A minibinder against an archaeal lipoate–protein ligase

The binder covers a surface of an archaeal lipoate–protein ligase that is built from loops, neighboring strands and the beginning of a helix. Aromatic side chains and backbone groups lie near its middle, with acidic residues and lysines around them. The binder is a helical protein of 74 residues. All structures and outcomes here are computed, not measured in the laboratory.

Target sequence: MDSIVKKQFKVAGGKLLKASFSVDEGKLKDVKITGDFFLYPEEAIEGLILSLNDIEFEESIIEKAVSVYLKDNNAEFVGASPNDVAKLFTQEVEDSK

Starting binder sequence: SKEEAELAIKIYNGMKPKHKKIVDKVIERAKSPDDALDIAREVVREEFGEKEDYPAYENPNNIADVAKELIKLR

Structure prediction before any mutation:
């Protein structure tokens, strides 16, 4: 098991998304997502986060997994998009000291 | 705006009961929409303690955004 990675991503309009996860053999583990967003309805959040465990750590795969989950569960992001979540996990966070 | 109010109602209606109660407490305590963030910080601190990161539905910023729109409607 690899060490925990923490990422953040500022969505257009200034909302901040944060994630905590590890990558084990190329797959996401121990996924958590926090920040200035909603997922309607609330009961869909836990399922979304769980659905990201064990998928490949790859932007397009993460984006599709989020999109499929939203469709399959009649869920809707507010303040973010499937693409934003994918970038949250996969992009390099710009350092500031 | 009307769109922001409709969205806030939708989000509120989709919340689990324990988090609806948090929003309800903010609405009850706030004197105006402008009080919503300060009150949300107070209520969340009372219920969940001070943390650097909160789950989305326990995040004072998010709670306040919903509550302030609902306060405008009363």
């Amino acid at each position: 098991m690899d060490s925990i990675v923490k990422k953040q991503f500022k969505v257009a309009g200034g909302k901040l998304l944060k994630a905590s996860f590890s990558v084990d053999e190329g797959k996401l583990k121990d996924v958590k997502i926090t920040g200035d967003f909603f997922l309607y309805p609330e009961e869909a959040i836990e399922g979304l986060i769980l659905s990201l465990n064990d998928i490949e750590f790859e932007e397009s795969i993460i984006e599709k997994a989020v999109s499929v989950y939203l469709k399959d569960n009649n869920a809707e992001f507010v303040g973010a998009s499937p693409n934003d979540v994918a970038k949250l996990f996969t992009q390099e966070v710009e350092d500031s000291k | 705006s009307k769109e922001e109010a409709e969205l806030a109602i939708k989000i509120y209606n989709g919340m689990k009961p324990k988090h609806k109660k948090i929003v309800d407490k903010v609405i009850e305590r706030a004197k105006s929409p402008d009080d919503a963030l300060d009150i949300a910080r107070e209520v969340v601190r009372e219920e969940f303690g001070e943390k650097e990161d909160y789950p989305a539905y326990e995040n004072p910023n998010n709670i306040a955004d919903v509550a302030k729109e609902l306060i405008k409607l009363r």

At the start, the binder's Ile11, Met15, Tyr57, Asn62 and Val66 gather around the target's Phe38, while its Gly14, Lys16 and His19 hydrogen-bond to the target's Glu42. Binder asparagines 59, 61 and 62 follow the target loop from Gly35 to Phe37. Each round makes one edit to the working design, the best binder so far.

The first round tests Lys10→Asn in the binder's first helix. According to the structural model, the edit increases binding. Lys10 lies against the target's Tyr40 and forms a salt bridge with its Glu76. Asparagine gives up the bridge but stays on Tyr40, and the binder's Leu7 and Ile11 now reach that ring too. Although a few contacts elsewhere lapse, fuller packing around the tyrosine may be worth more than the ion pair. Asn10 enters the working design.

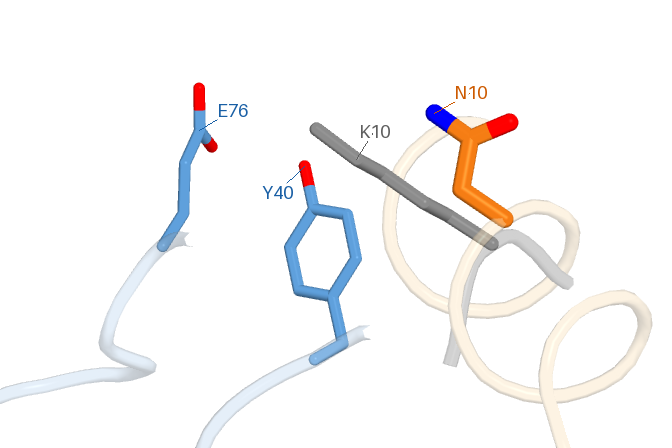
Lys10→Asn beside the target's Tyr40 and Glu76, with the old side chain in gray, the new one in orange and target residues in blue. Here and below, any dashes link polar atoms that lie close in one sampled model; the text goes by what most predictions agree on, which may be fewer bonds.

With Asn62→Gln, in the fourth helix, predicted binding deteriorates relative to the working design. Asn62 hydrogen-bonds to the backbone of the target's Phe37 and rests on Phe38. Glutamine does both and also touches the target's Asp36, but the binder's Asn59 loses its bond to the target's Gly35 backbone, and His19 and Tyr57 of the binder lose some packing. The extra methylene seems to fit only at its neighbors' expense, and Asn62 stays.

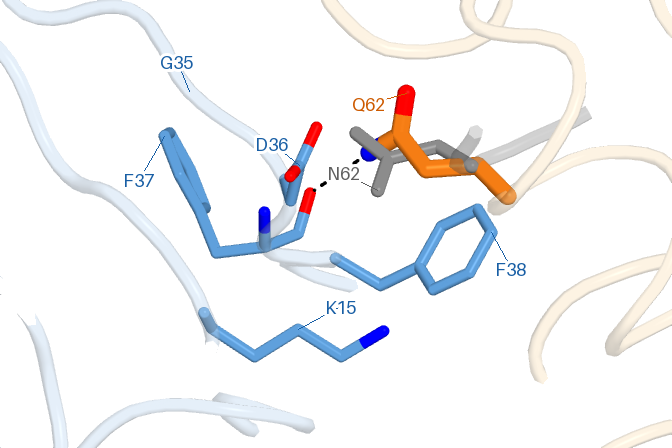
Asn62→Gln with the target's Lys15, Gly35, Asp36, Phe37 and Phe38.

Lys16→Tyr, in the loop after the first helix, is predicted to be favorable for binding. Both residues lie against the target's Glu42 and hydrogen-bond to it through their own backbone. Tyrosine also covers the target's Glu43, which the lysine has not reached since the first round. A positive charge might seem the natural partner for these glutamates, but the lysine forms no salt bridge, and a broad ring probably makes better use of their aliphatic stems. Tyr16 is carried forward.

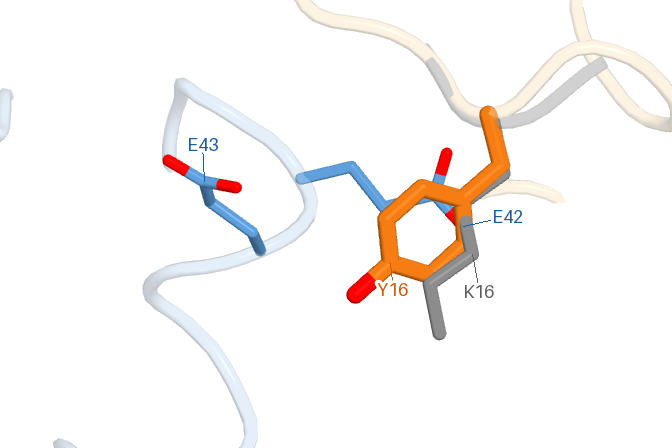
Lys16→Tyr next to the target's Glu42 and Glu43.

The next round tries Leu7→Thr in the first helix, and the model indicates decreased binding. Leucine lies on the target's Tyr40, whereas threonine leaves the ring and meets the target's Val78. The binder's Asn62 gains contacts with the target's Gly35 and Asp36, without a net benefit. A short, β-branched side chain may lack the reach for Tyr40, and it is also a poorer helix former. The edit is set aside.

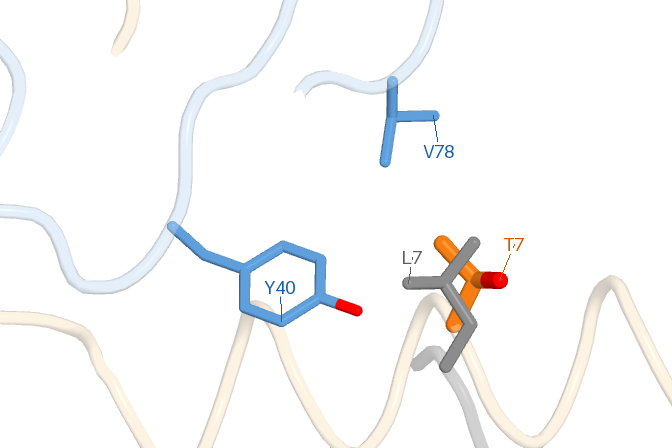
Leu7→Thr with the target's Tyr40 and Val78.

For Leu7→Glu, at the same position, computed binding improves on the working design. Glutamate lies against the target's Tyr40 as leucine does, and no new salt bridge or hydrogen bond appears, so the contacts do not explain the gain. One possibility is that its methylenes preserve the packing that threonine loses, while its carboxylate suits a partly exposed site. The working design takes Glu7.

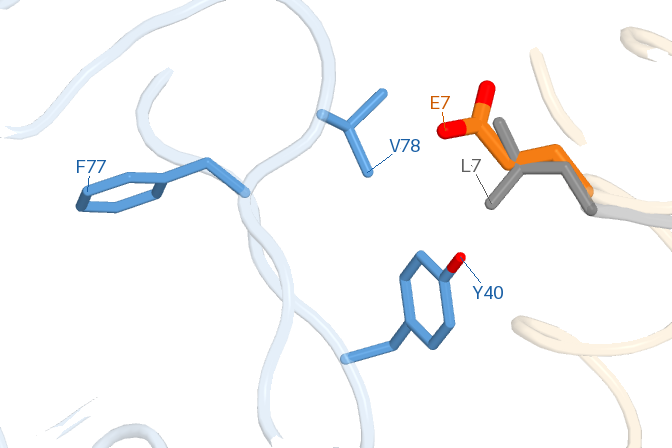
Leu7→Glu near the target's Tyr40, Phe77 and Val78.

His19→Arg, in the second helix, is predicted to be strongly unfavorable. Histidine packs against the target's Glu42 and hydrogen-bonds to it. Arginine keeps the packing and forms a salt bridge instead, while another bridge appears between the binder's Asp65 and the target's Lys15. On paper these look like gains. The result suggests that Glu42, already held by the binder's backbone, is better served by a compact partner than by a long, flexible cation. His19 remains.

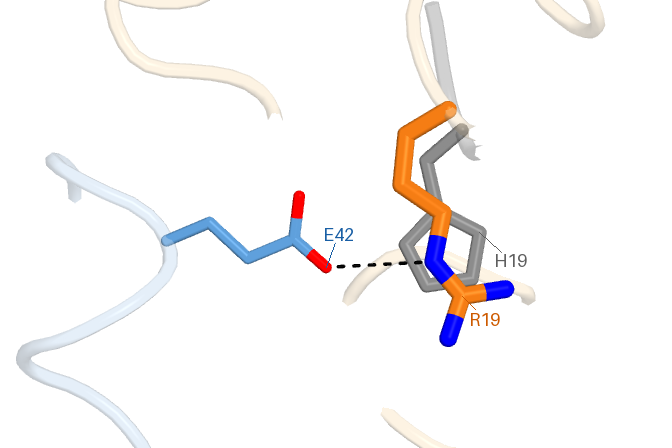
His19→Arg beside the target's Glu42.

Ala56→Lys alters the loop before the fourth helix, and according to the model it decreases binding sharply. Alanine only grazes the target's Phe37, Phe38 and Ile45. With lysine, the binder cannot be placed reliably on the target, so there are no new contacts to interpret. A long, charged side chain probably has no room beside this hydrophobic patch, and the alanine is kept.

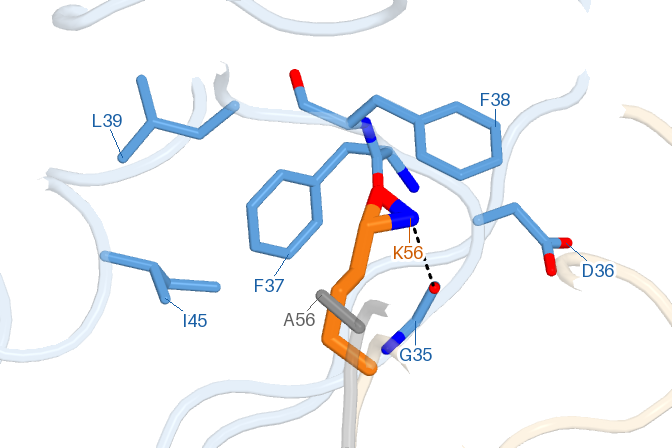
Ala56→Lys with the target's Gly35, Asp36, Phe37, Phe38, Leu39 and Ile45.

After Asp34→Glu, in the binder's third helix, predicted binding is essentially unchanged. Neither side chain makes a persistent contact with the target. Lengthening an acid away from the interface preserves its charge and gives it nothing new to recognize, which is consistent with the outcome. The working design retains Asp34.

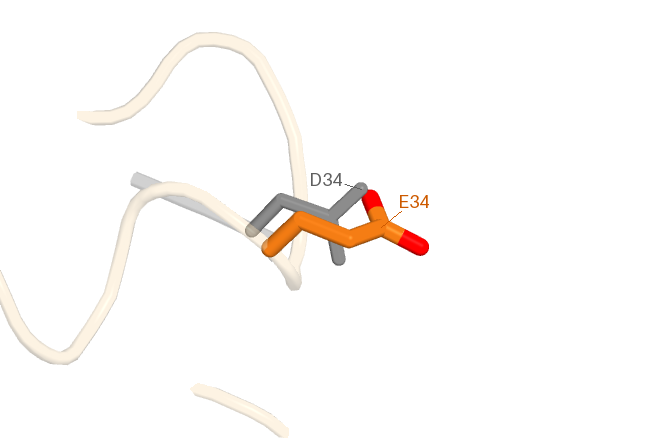
Asp34→Glu, with no target residue near enough to be drawn.

Asp65→Trp, in the fourth helix, is unfavorable for binding in the model. The aspartate forms a salt bridge with the target's Lys15 in the starting design, though it now only brushes that residue. Tryptophan finds no lasting contact at all. The edit presumably removes a loose electrostatic attraction and leaves a large ring with nothing to cover, and it is not adopted.

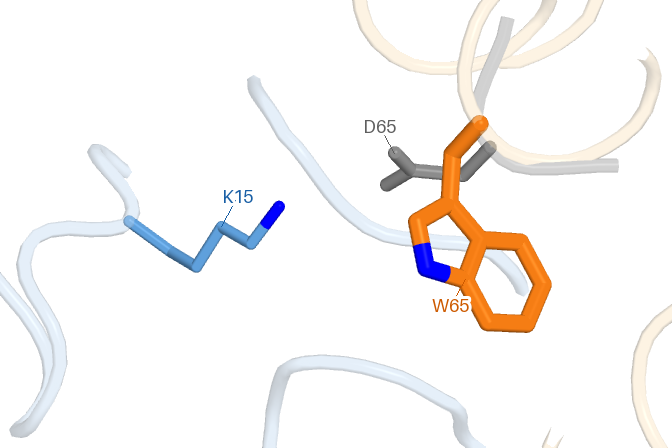
Asp65→Trp near the target's Lys15.

The following round tests Ala56→Asp, for which the model gives a large decrease in binding. Where alanine only skims the target, aspartate presses on its Ile45. The interface shifts elsewhere too: the binder's Glu7 moves from the target's Tyr40 to Val78, and the binder's Asp53 leaves the target's Thr34. A carboxylate is costly to strip of water against a hydrocarbon. Since lysine also fares badly, the site appears to reject added bulk or charge of either sign, and Ala56 stays.

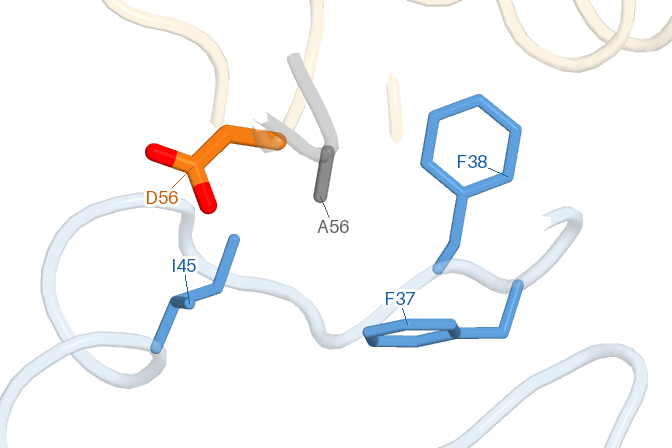
Ala56→Asp with the target's Phe37, Phe38 and Ile45.

With Tyr16→Glu, modelled binding falls below that of the working design. The backbone hydrogen bond to the target's Glu42 survives, but the contact with Glu43 goes, and the new carboxylate sits close to that of Glu42. The binder's Gly14 also loses its backbone bond to Glu42, and its Ile11 leaves the target's Val78. Repulsion probably adds to the cost of removing the ring. The tyrosine is retained.

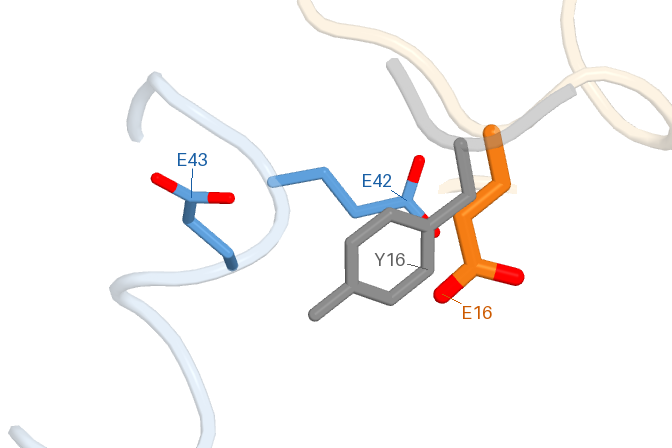
Tyr16→Glu beside the target's Glu42 and Glu43.

Tyr16→Lys, which restores the starting residue, is predicted to be unfavorable. Lysine keeps the backbone bond and the packing at the target's Glu42, but it neither covers Glu43 nor forms a salt bridge. This repeats the earlier comparison with Glu7 now present, and it suggests that the loss with glutamate is not due to charge alone. Tyr16 stays.

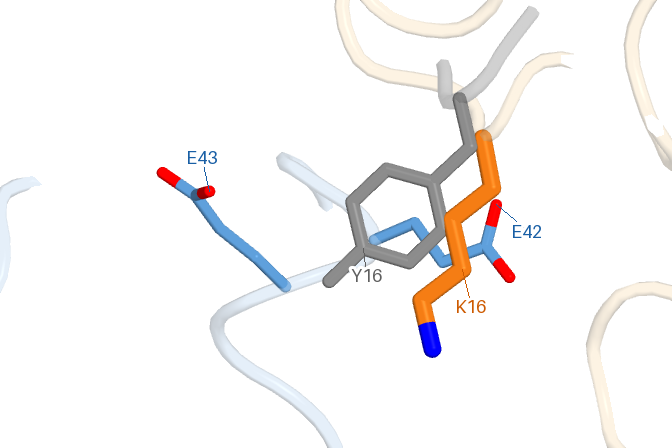
Tyr16→Lys with the target's Glu42 and Glu43.

Next comes His19→Phe, which according to the model greatly decreases binding. Phenylalanine lies against the target's Glu42 as histidine does but cannot hydrogen-bond to it. The binder's Tyr16 also slips off the target's Glu43, and its Glu7 off Tyr40, despite some added contacts along the fourth helix. Taken with arginine, this implies that neither a ring nor a hydrogen-bond donor is enough alone. Histidine offers both in a small volume and is kept.

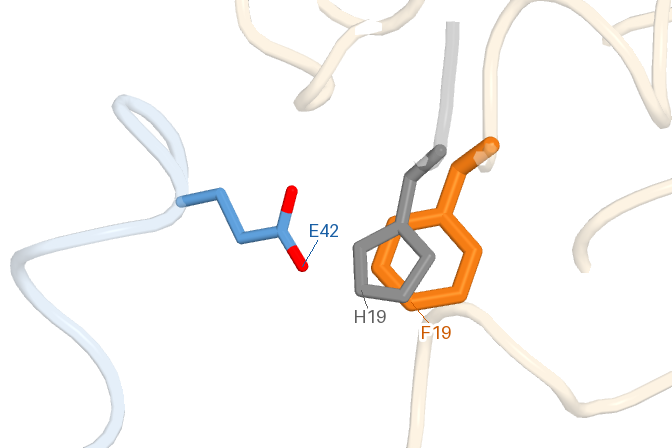
His19→Phe next to the target's Glu42.

For Asn62→Glu, computed binding deteriorates markedly against the working design. Glutamate still rests on the target's Phe38 and gains a salt bridge with its Lys15, but it loses the bond to the Phe37 backbone and brings negative charge close to the target's Asp36. The binder's Asn61 lets go of Asp36 as well. Unlike an amide, a carboxylate cannot donate a hydrogen bond, and the new ion pair appears to be poor compensation. The edit is dropped.

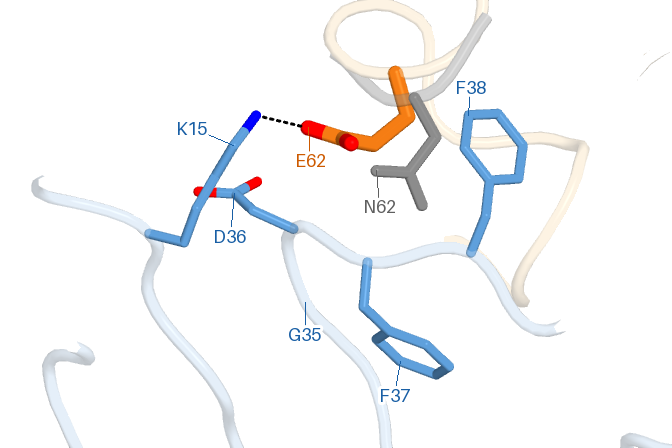
Asn62→Glu among the target's Lys15, Gly35, Asp36, Phe37 and Phe38.

Tyr16→Thr is unfavorable for predicted binding. Threonine keeps the backbone bond and packing at the target's Glu42 and adds a side-chain hydrogen bond to it, yet it does not reach Glu43. Glutamate, lysine and threonine thus all trail tyrosine and all miss Glu43, which points to breadth of coverage as the likely advantage of the ring. Tyr16 remains in place.

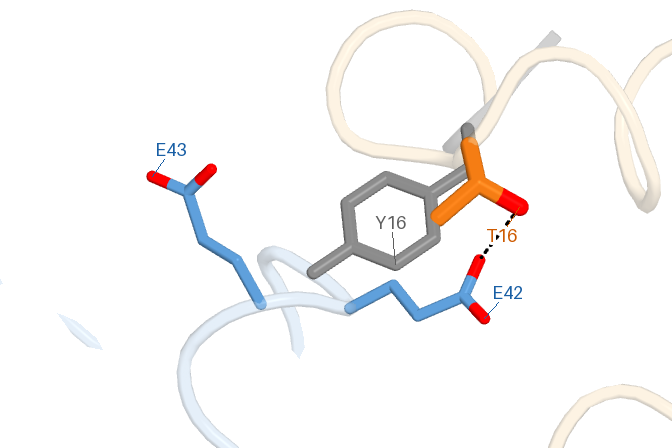
Tyr16→Thr beside the target's Glu42 and Glu43.

The next edit is Asn59→Leu, in the loop leading into the fourth helix, and the model indicates a steep drop in binding. Asparagine hydrogen-bonds to the target's Gly35 backbone and to its Asp36. Leucine is similar in size but has no polar side-chain atoms, and the variant yields no dependable binding arrangement. Those bonds probably help to fix the binder's position, although the asparagine may also shape its own loop. Asn59 is kept.

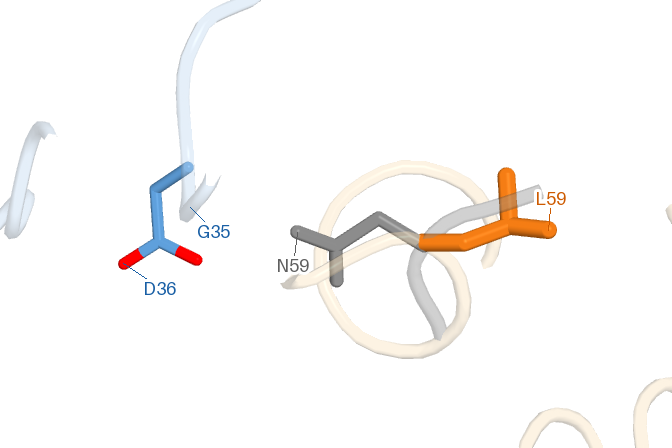
Asn59→Leu with the target's Gly35 and Asp36, the variant laid onto the working design's pose.

With Asn62→Thr, predicted binding falls far below the working design. Threonine keeps the contact with the target's Phe38 but loses the hydrogen bond to the Phe37 backbone, probably because it is too short, and the binder's Glu7 again leaves the target's Tyr40. Glutamine, which preserves that bond, costs less than glutamate or threonine, which do not. The position appears to need an amide of just the right length, so Asn62 stays.

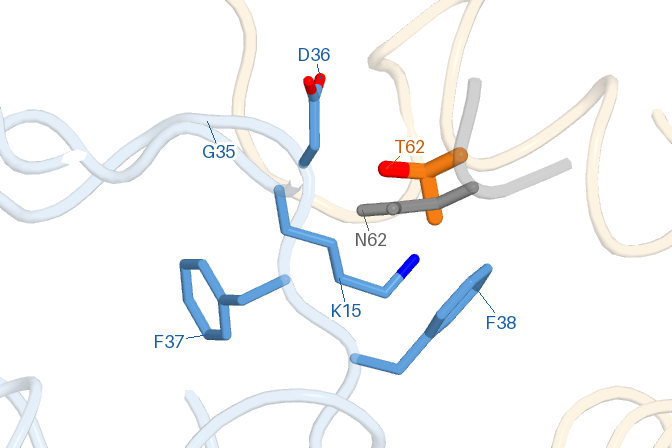
Asn62→Thr with the target's Lys15, Gly35, Asp36, Phe37 and Phe38.

The best design overall carries Leu7→Glu/Lys10→Asn/Lys16→Tyr. It is predicted to bind far better than the starting design, and its interface is modelled with confidence.

Final binder sequence: SKEEAEEAINIYNGMYPKHKKIVDKVIERAKSPDDALDIAREVVREEFGEKEDYPAYENPNNIADVAKELIKLR

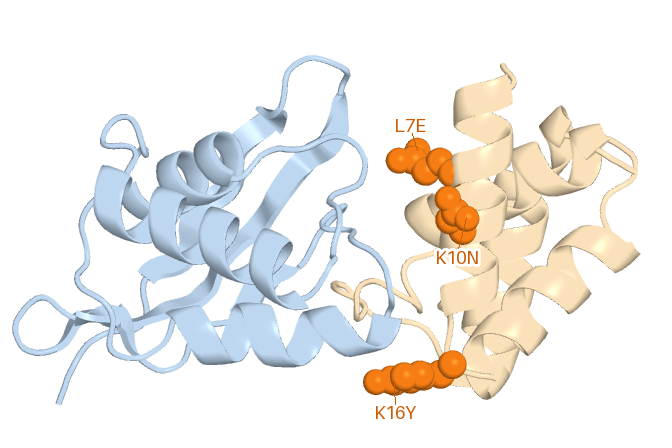
The whole final complex, with the target in pale blue, the binder in pale orange and the side chains that differ from the start as orange spheres.

On this target, the predictions favor close packing around the aromatic loop, held in place by short polar side chains. The binder's Ile11, Tyr57 and Val66 cover the target's Phe38, although no edit tests them. The target's Tyr40 is best met by Ile11 together with glutamate at binder position 7 and asparagine at 10. At the target's Glu42, the preferred partners are the backbone of binder residues 14 and 16, a histidine at 19, and a tyrosine at 16 broad enough to cover Glu43 too. Along the target's Gly35 to Phe37, the predictions favor asparagines at binder positions 59 and 62, accompanied by the untested Asn61. Binder position 56 does best as a small, uncharged alanine, and aspartate is preferred to tryptophan at 65, near the target's Lys15.

The predictions disfavor bulk or charge beside the target's hydrophobic patch, acids close to its Asp36 or Glu42, and threonine where a longer side chain reaches its partner. They also warn against trading a well-placed hydrogen bond for a salt bridge, since the ion pairs introduced at binder positions 19 and 62 both come with large losses in computed binding.